# Side-chain replacements in a galectin minibinder

A phenylalanine on a strand of galectin marks this site, with aliphatic side chains beside it and acidic ones around them. A 78-residue minibinder meets this surface with three strands and several loops.

Target sequence: MKITLNGKIGEHLVTFESDLGHGAAHWQDNKPLSNTSYHIELEINDFFEWGKNITLAEKHNCSINLIDNHIVFNAKVISCEEQGLLVLSLGKDIIFIEASHSCDIGSYVSFFTTPDNVMLHPIEL

Starting binder: QKKKKFYILFFLLTKKGTLYVKFREKGSSQPGYAIIPAPPLPKNASDEEIIKYMKEEAKKEGIDFIFPPDFKINRLKK

Predicted complex (target, then binder):
């Protein structure tokens, strides 16, 4: 996923822009920031309980929105397993989340967490 | 015979021992994923043993798995 860093809101917390919208996350690298644009791998480290912090989405699109101190994702389920592991398409990126239940492949889900639970791993192509 | 190189971005191990792998093929800007059945390893196999097994299986398919330094396998919290 390609992002543009546009702010710092804590010791390791950054704000960013992408084709999917605006977010905030934990920067997972010790190197000094030499650029404003990066290719990253996105990791989400939280647990999602249906009806609390994950629901079926009303809009069938992929998006990232920073709302107050929460980051809200819309993504498509492309695989799911009996233990509630969901494989999601987030635009051209792929993310894994752990939810309380599985759901139908092809469904769109809306879920939210805090920036501390979102990890940005910069990659070199 | 030309080997394909896959950069391993993320391993997630389920309680049943199934591996969810996020990877990127060299030269691609887009990730892929794979779901790999539990390896024939002891339930208490180390990360190093699992990684070694996966590298050897990939080589049988002409694939070279490239792991980042200090790579750790992520495990489901429950």

All structures are computed, and the effect of each replacement is inferred from a prediction rather than measured.

At the start, binder Phe10, Leu12, Tyr20, Lys22 and Tyr33 all touch the phenylalanine, target Phe96. Each design is made from, and compared with, the template, meaning the best design so far.

## Leu12Phe and Gln30Val

Here is the call for Leu12Phe with Gln30Val: predicted binding is up. On the binder's first strand, Phe12 keeps leucine's contact with target Leu85 but loses Phe96. In a loop, Val30 only grazes target Lys92, against which glutamine rests. These sparser contacts do not explain the gain. Both replacements enter the template.

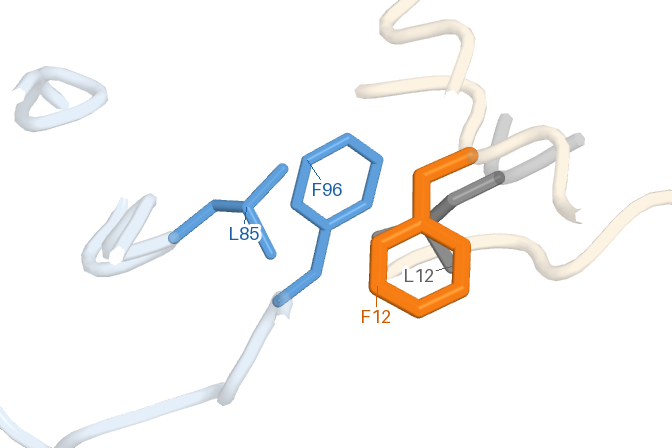
Leu12Phe beside target Leu85 and Phe96, with the old side chain gray, the new one orange and target residues blue. These views use one predicted model apiece and draw its polar contacts as dashes; a bond that most other predictions lack is treated as absent in the text.

## Pro31Val and Tyr33Val

In this binder, Pro31Val with Tyr33Val reduces predicted binding. Loop residue 31 keeps target Ile94 but loses Asp93. On the third strand, Tyr33 spans target Ile78, Ser79, Val87, Ile94 and Phe96, while valine reaches only the last two. Valine may be too short for this largely hydrophobic patch. The template stays.

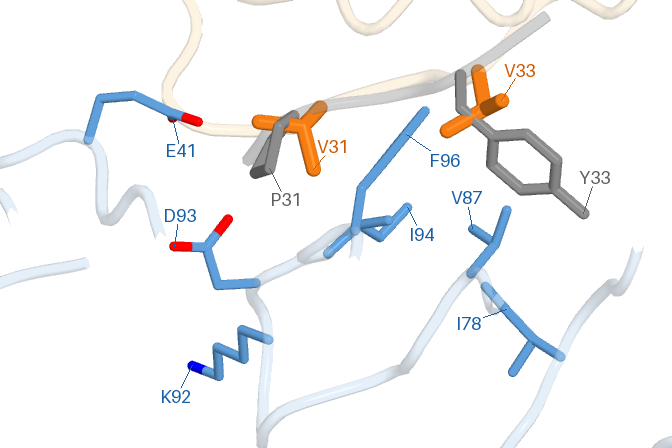
Tyr33Val and Pro31Val with target Ile78, Val87, Asp93, Ile94 and Phe96.

## Pro31Arg, Tyr33Arg and Leu76His

Carrying Pro31Arg, Tyr33Arg and Leu76His, the binder is predicted to be far weaker than the template, which is retained. The variant cannot be placed reliably, so its contacts are unknown. Putting charge on the hydrophobic patch under binder Tyr33 is a plausible cost, though Pro31 also goes, as does Leu76, which lies against target Leu85 and Glu98.

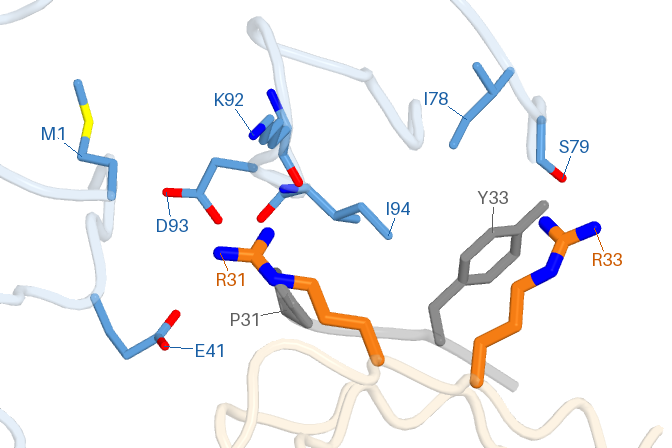
Tyr33Arg and Pro31Arg, laid onto the earlier pose, near target Ile78, Ser79, Asp93 and Ile94.

## Leu9Glu, Phe12Leu and Arg24Lys

According to the structural model, combining Leu9Glu, Phe12Leu and Arg24Lys greatly decreases binding to the target. No dependable arrangement emerges. In the template, Leu9 touches target Glu41, so a glutamate here might be repelled. The design also reverts binder position 12 and replaces Arg24, which touches target Ile123 and hydrogen-bonds to the Glu124 backbone. None of the three is kept.

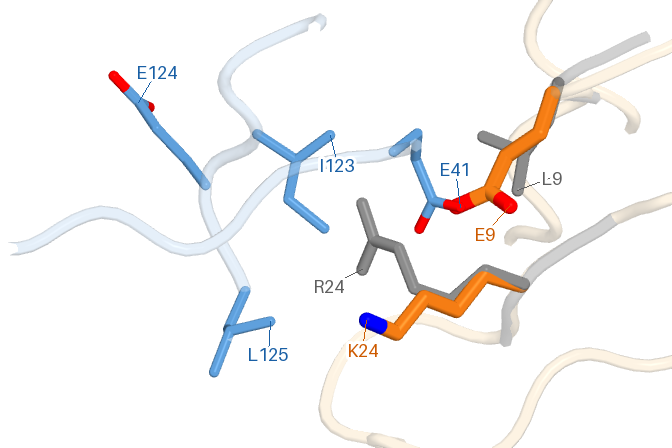
Arg24Lys and Leu9Glu, laid onto the earlier pose, near target Glu41, Ile123, Glu124 and Leu125.

## Lys22Arg and Pro31Met

In the Lys22Arg and Pro31Met variant, modelled recognition of the target is far poorer than in the template. Its placement is uncertain. On the template's second strand, Lys22 forms salt bridges with target Glu41 and Asp93, hydrogen-bonds to the Ile94 backbone, and lies along Ile94 and Phe96. Arginine keeps the charge but may not fit, or the loop may need proline's rigidity. Both replacements are dropped.

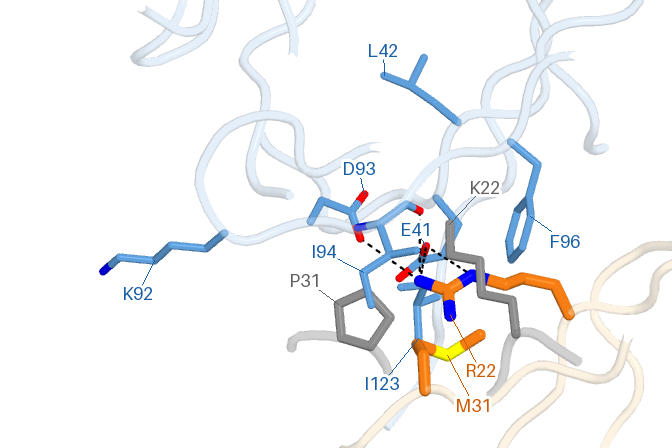
Lys22Arg and Pro31Met with target Glu41, Asp93, Ile94 and Phe96.

## Asn74Lys

The Asn74Lys variant's predicted affinity for the target is higher than the template's. Asparagine in this binder loop has no steady partner, whereas lysine hydrogen-bonds to target Asn45. Elsewhere, binder Thr18 gains a hydrogen bond to target Glu82. Lysine's reach and positive charge probably suit this acidic surface, and it joins the template.

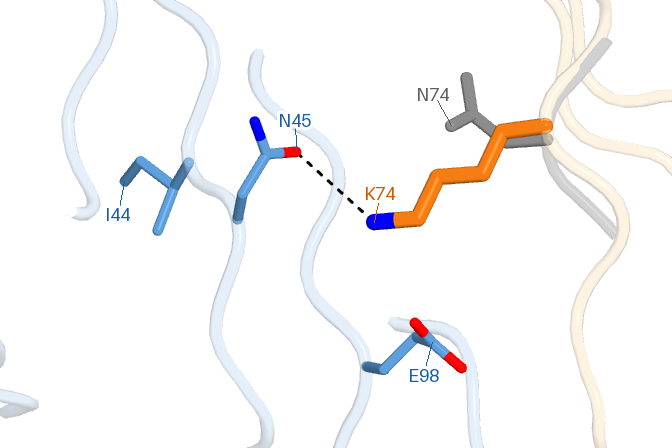
Asn74Lys with target Ile44, Asn45 and Glu98.

## Tyr7His, Ser28Trp and Tyr33Val

Here is the call for Tyr7His, Ser28Trp and Tyr33Val: computed binding is down. His7 loses tyrosine's faint contact with target Glu124, and Trp28, like serine, only brushes target Leu125. Val33 again gives up target Ile78, Ser79 and Val87, suggesting that a ring matters there, although binder Lys22 and Arg24 lose contacts too. The template is unchanged.

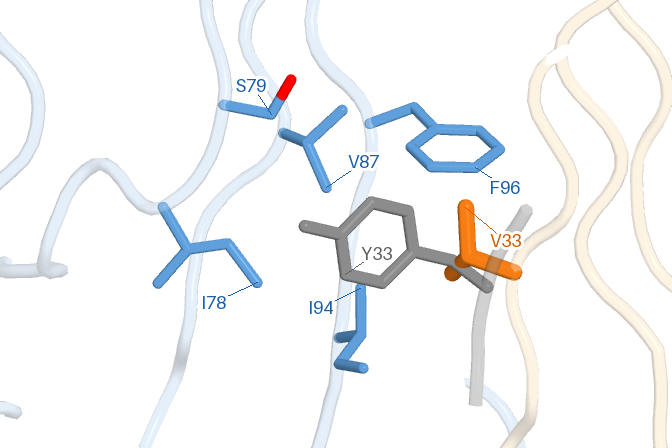
Tyr33Val with target Ile78, Ser79, Val87, Ile94 and Phe96.

## Thr14Phe and Lys22Glu

In this binder, Thr14Phe with Lys22Glu sharply reduces predicted binding. The model finds no trustworthy placement. Phenylalanine lacks the hydroxyl of Thr14, a residue that hydrogen-bonds to target Glu82. Glutamate at binder position 22 would face target Glu41 and Asp93, probably turning attraction into repulsion. Neither is carried forward.

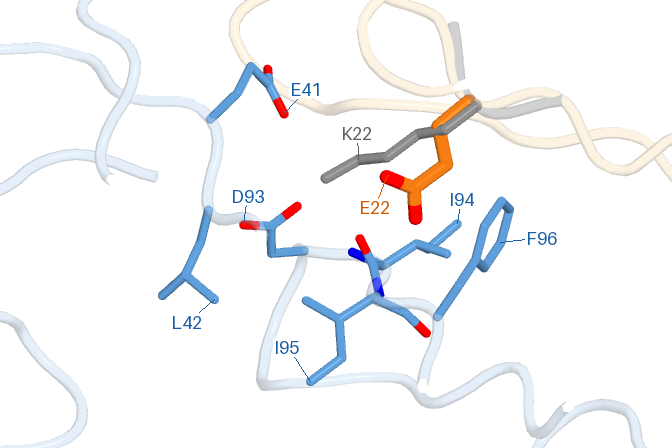
Lys22Glu, laid onto the earlier pose, near target Glu41, Asp93, Ile94 and Phe96.

## Lys72Arg and Leu76Asn

Carrying Lys72Arg and Leu76Asn, the binder is expected to be stronger than the template. Asn76 gives up leucine's contact with target Leu85 but adds a hydrogen bond to Glu98, a natural partner for an amide. Binder position 72 has no steady contact before or after, while Lys74 now touches target Glu43. Either loop replacement could be responsible, and both are kept.

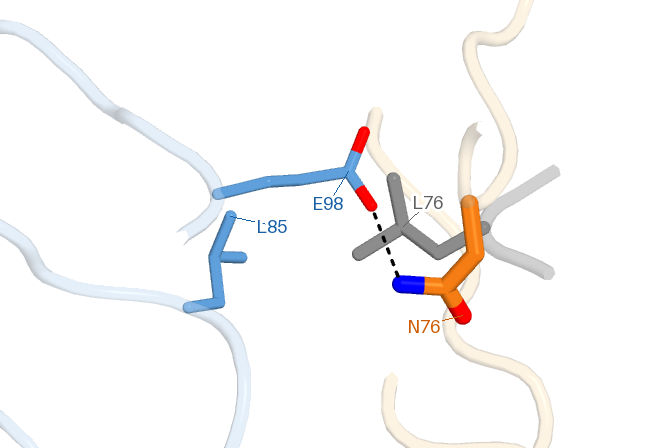
Leu76Asn with target Leu85 and Glu98.

## Ser29Glu, Tyr33Phe and Lys78Arg

According to the structural model, combining Ser29Glu, Tyr33Phe and Lys78Arg increases binding to the target. Glu29 keeps target Leu125 and adds His39. Phe33 covers the same patch as tyrosine, so the hydroxyl appears dispensable. Where Lys78 has no steady partner, arginine rests on target Phe47 and forms a salt bridge with Glu49.

Elsewhere, binder Arg72 pairs with target Glu43 and binder Asp70 hydrogen-bonds to target His121, while binder Lys74 loses its contacts. The new charge pairs may contribute to the gain. All three replacements enter the template.

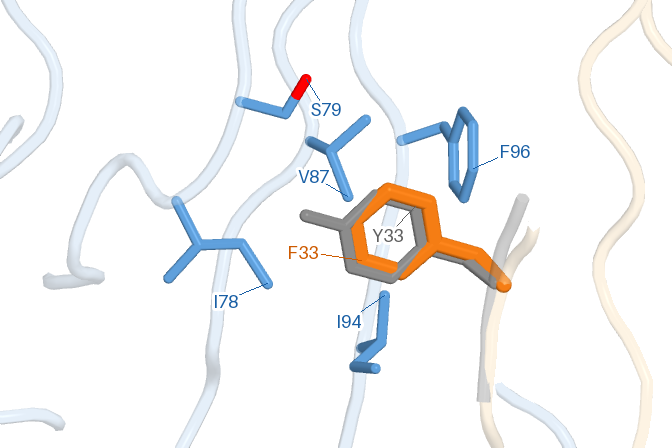
Tyr33Phe with target Ile78, Ser79, Val87, Ile94 and Phe96.

## Tyr20Met and Lys22Tyr

In the Tyr20Met and Lys22Tyr variant, predicted recognition of the target is far poorer than in the template. Met20 keeps target Leu85 and Phe96 but trades Val87 for Glu81. Tyr22 hydrogen-bonds to target Glu41 and the Ile94 backbone but, being neutral, forms no salt bridges. Binder Arg24 takes over those with target Glu41 and Asp93 and lets go of Glu124 and Leu125, apparently a poor exchange. The template stands.

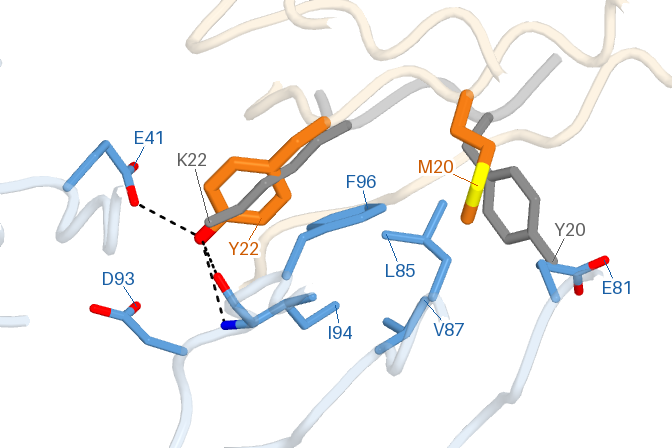
Lys22Tyr and Tyr20Met with target Glu41, Leu85, Val87, Asp93 and Phe96.

## Asn76Gln

The Asn76Gln variant's computed affinity for the target is about the same as the template's. The longer amide leaves target Glu98 and hydrogen-bonds to the Gln83 backbone. Binder Tyr20 gains a hydrogen bond to the target's Glu82 backbone, while binder Lys77 loses one to target Asn45. The changes seem to cancel, and the template keeps Asn76.

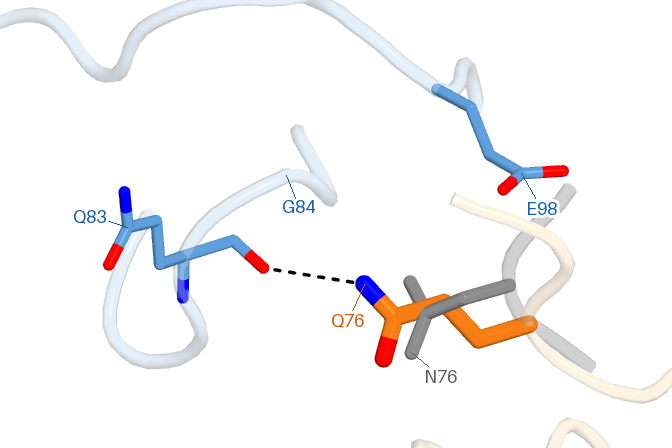
Asn76Gln with target Gln83, Gly84 and Glu98.

## Leu9Ser, Thr14Tyr and Lys15Tyr

Here is the call for Leu9Ser, Thr14Tyr and Lys15Tyr: predicted binding is down. Ser9 hydrogen-bonds to target Glu41, which leucine only leans on. Tyr15 engages target Gln83, Leu85 and Glu98, where lysine merely skims Gln83. However, Tyr14 loses threonine's contact with target Glu81, and binder Phe10 and Phe12 leave target Phe96 and Leu85, respectively. Binder Lys22 also loses its salt bridge to target Glu41. Poorer seating of the first strand may outweigh the gains, and the design is set aside.

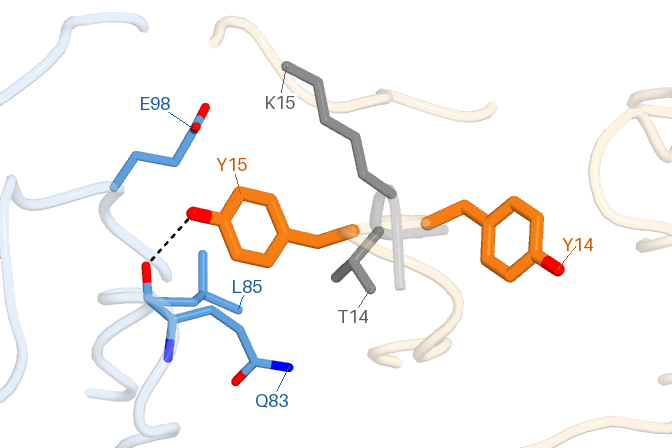
Lys15Tyr and Thr14Tyr, with the old binder laid onto the new pose, near target Gln83, Leu85 and Glu98.

## Tyr20Phe and Arg24Lys

In this binder, Tyr20Phe with Arg24Lys reduces modelled binding. Phe20 keeps tyrosine's contacts and adds target Glu81. Lys24 holds target Ile123 and the Glu124 backbone but loses Leu125, perhaps through shorter reach. Binder Phe33 also leaves target Phe96, and binder Asp70 leaves target His121. The cost cannot be assigned to either replacement alone, and neither is kept.

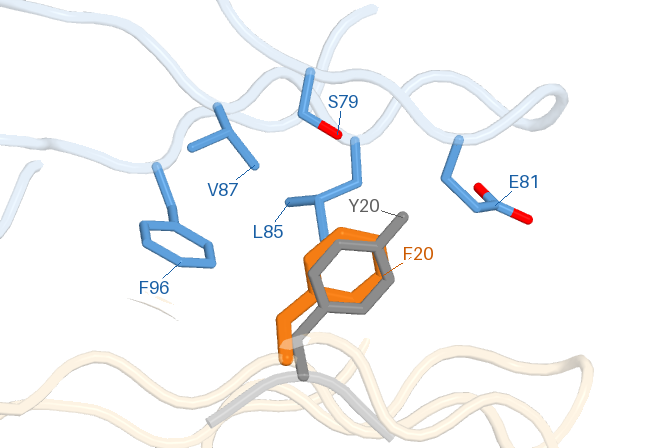
Tyr20Phe with target Glu81, Leu85, Val87 and Phe96.

## Lys16Leu, Ser28Phe and Arg78Ile

Carrying Lys16Leu, Ser28Phe and Arg78Ile, the binder is predicted to be far weaker than the template. Its position on the target is unresolved. Hydrophobic side chains replace three polar loop residues: Lys16 against target Gln83, Ser28 near target Leu125, and Arg78 at target Phe47 and Glu49. Losing two positive charges may hurt against so acidic a partner. The template stays.

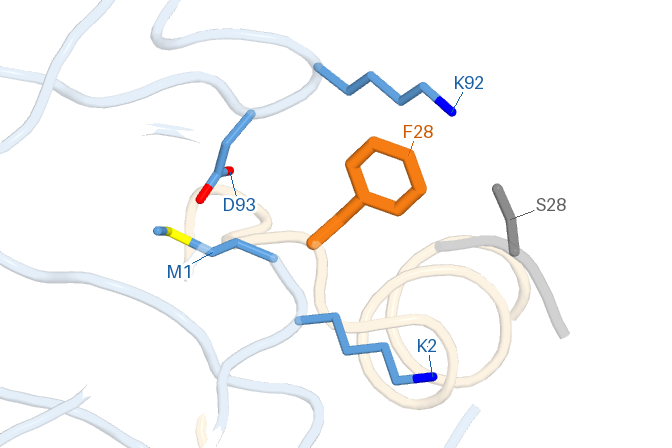
Ser28Phe, laid onto the earlier pose, near target Met1, Lys2, Lys92 and Asp93.

## Leu9Ser, Phe10Gln and Asn76Gln

According to the structural model, combining Leu9Ser, Phe10Gln and Asn76Gln increases binding to the target. Ser9 again hydrogen-bonds to target Glu41, and Gln10 keeps phenylalanine's contact with target Phe96. Gln76 loses the hydrogen bond to target Glu98 and makes only glancing contacts. Binder Phe12 regains target Phe96, while binder Lys22 exchanges its salt bridge to target Glu41 for a hydrogen bond to the Leu42 backbone.

Since Asn76Gln alone makes little difference, the first-strand replacements are the likelier source of the gain. All three are carried forward.

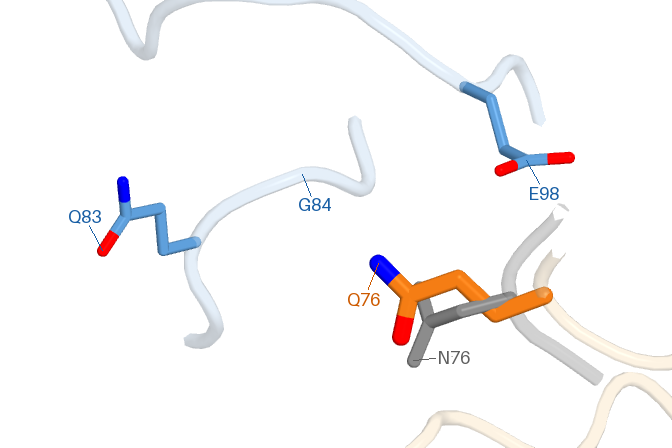
Asn76Gln with target Gln83, Gly84 and Glu98.

## The accumulated replacements

This last design is the best overall, with predicted binding far better than at the start. It carries Leu9Ser, Phe10Gln, Leu12Phe, Ser29Glu, Gln30Val, Tyr33Phe, Lys72Arg, Asn74Lys, Leu76Gln and Lys78Arg.

Final binder: QKKKKFYISQFFLTKKGTLYVKFREKGSEVPGFAIIPAPPLPKNASDEEIIKYMKEEAKKEGIDFIFPPDFRIKRQKR

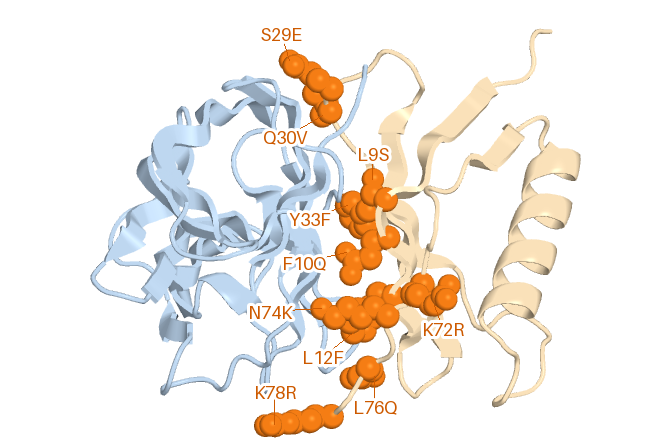
The final complex, with the target pale blue, the binder pale orange and side chains that differ from the start as orange spheres.

## What this target wants from a binder

The predictions favor aromatic rings at binder positions 12, 20 and 33, covering target Phe96 and its neighbours Ile78, Leu85, Val87 and Ile94. Tyrosine and phenylalanine both serve at 33. Beside these rings they favor binder Lys22, whose chain lies on the hydrophobic patch while its tip reaches target Asp93, together with binder Arg24 and Pro31.

At the rim, the predictions favor polar and positive binder side chains: Lys74 near target Asn45, Arg78 on target Phe47, and Thr14 at target Glu82. Binder Ser9 does well in the company of Gln10, and position 76 accepts either amide.

They disfavor designs that replace Lys22, even with arginine, put valine or arginine at 33, bring an acid up to target Glu41, or make basic loop residues hydrophobic. Only Asn74Lys shows a predicted gain on its own, and most of the other preferences are inferred from replacements made together.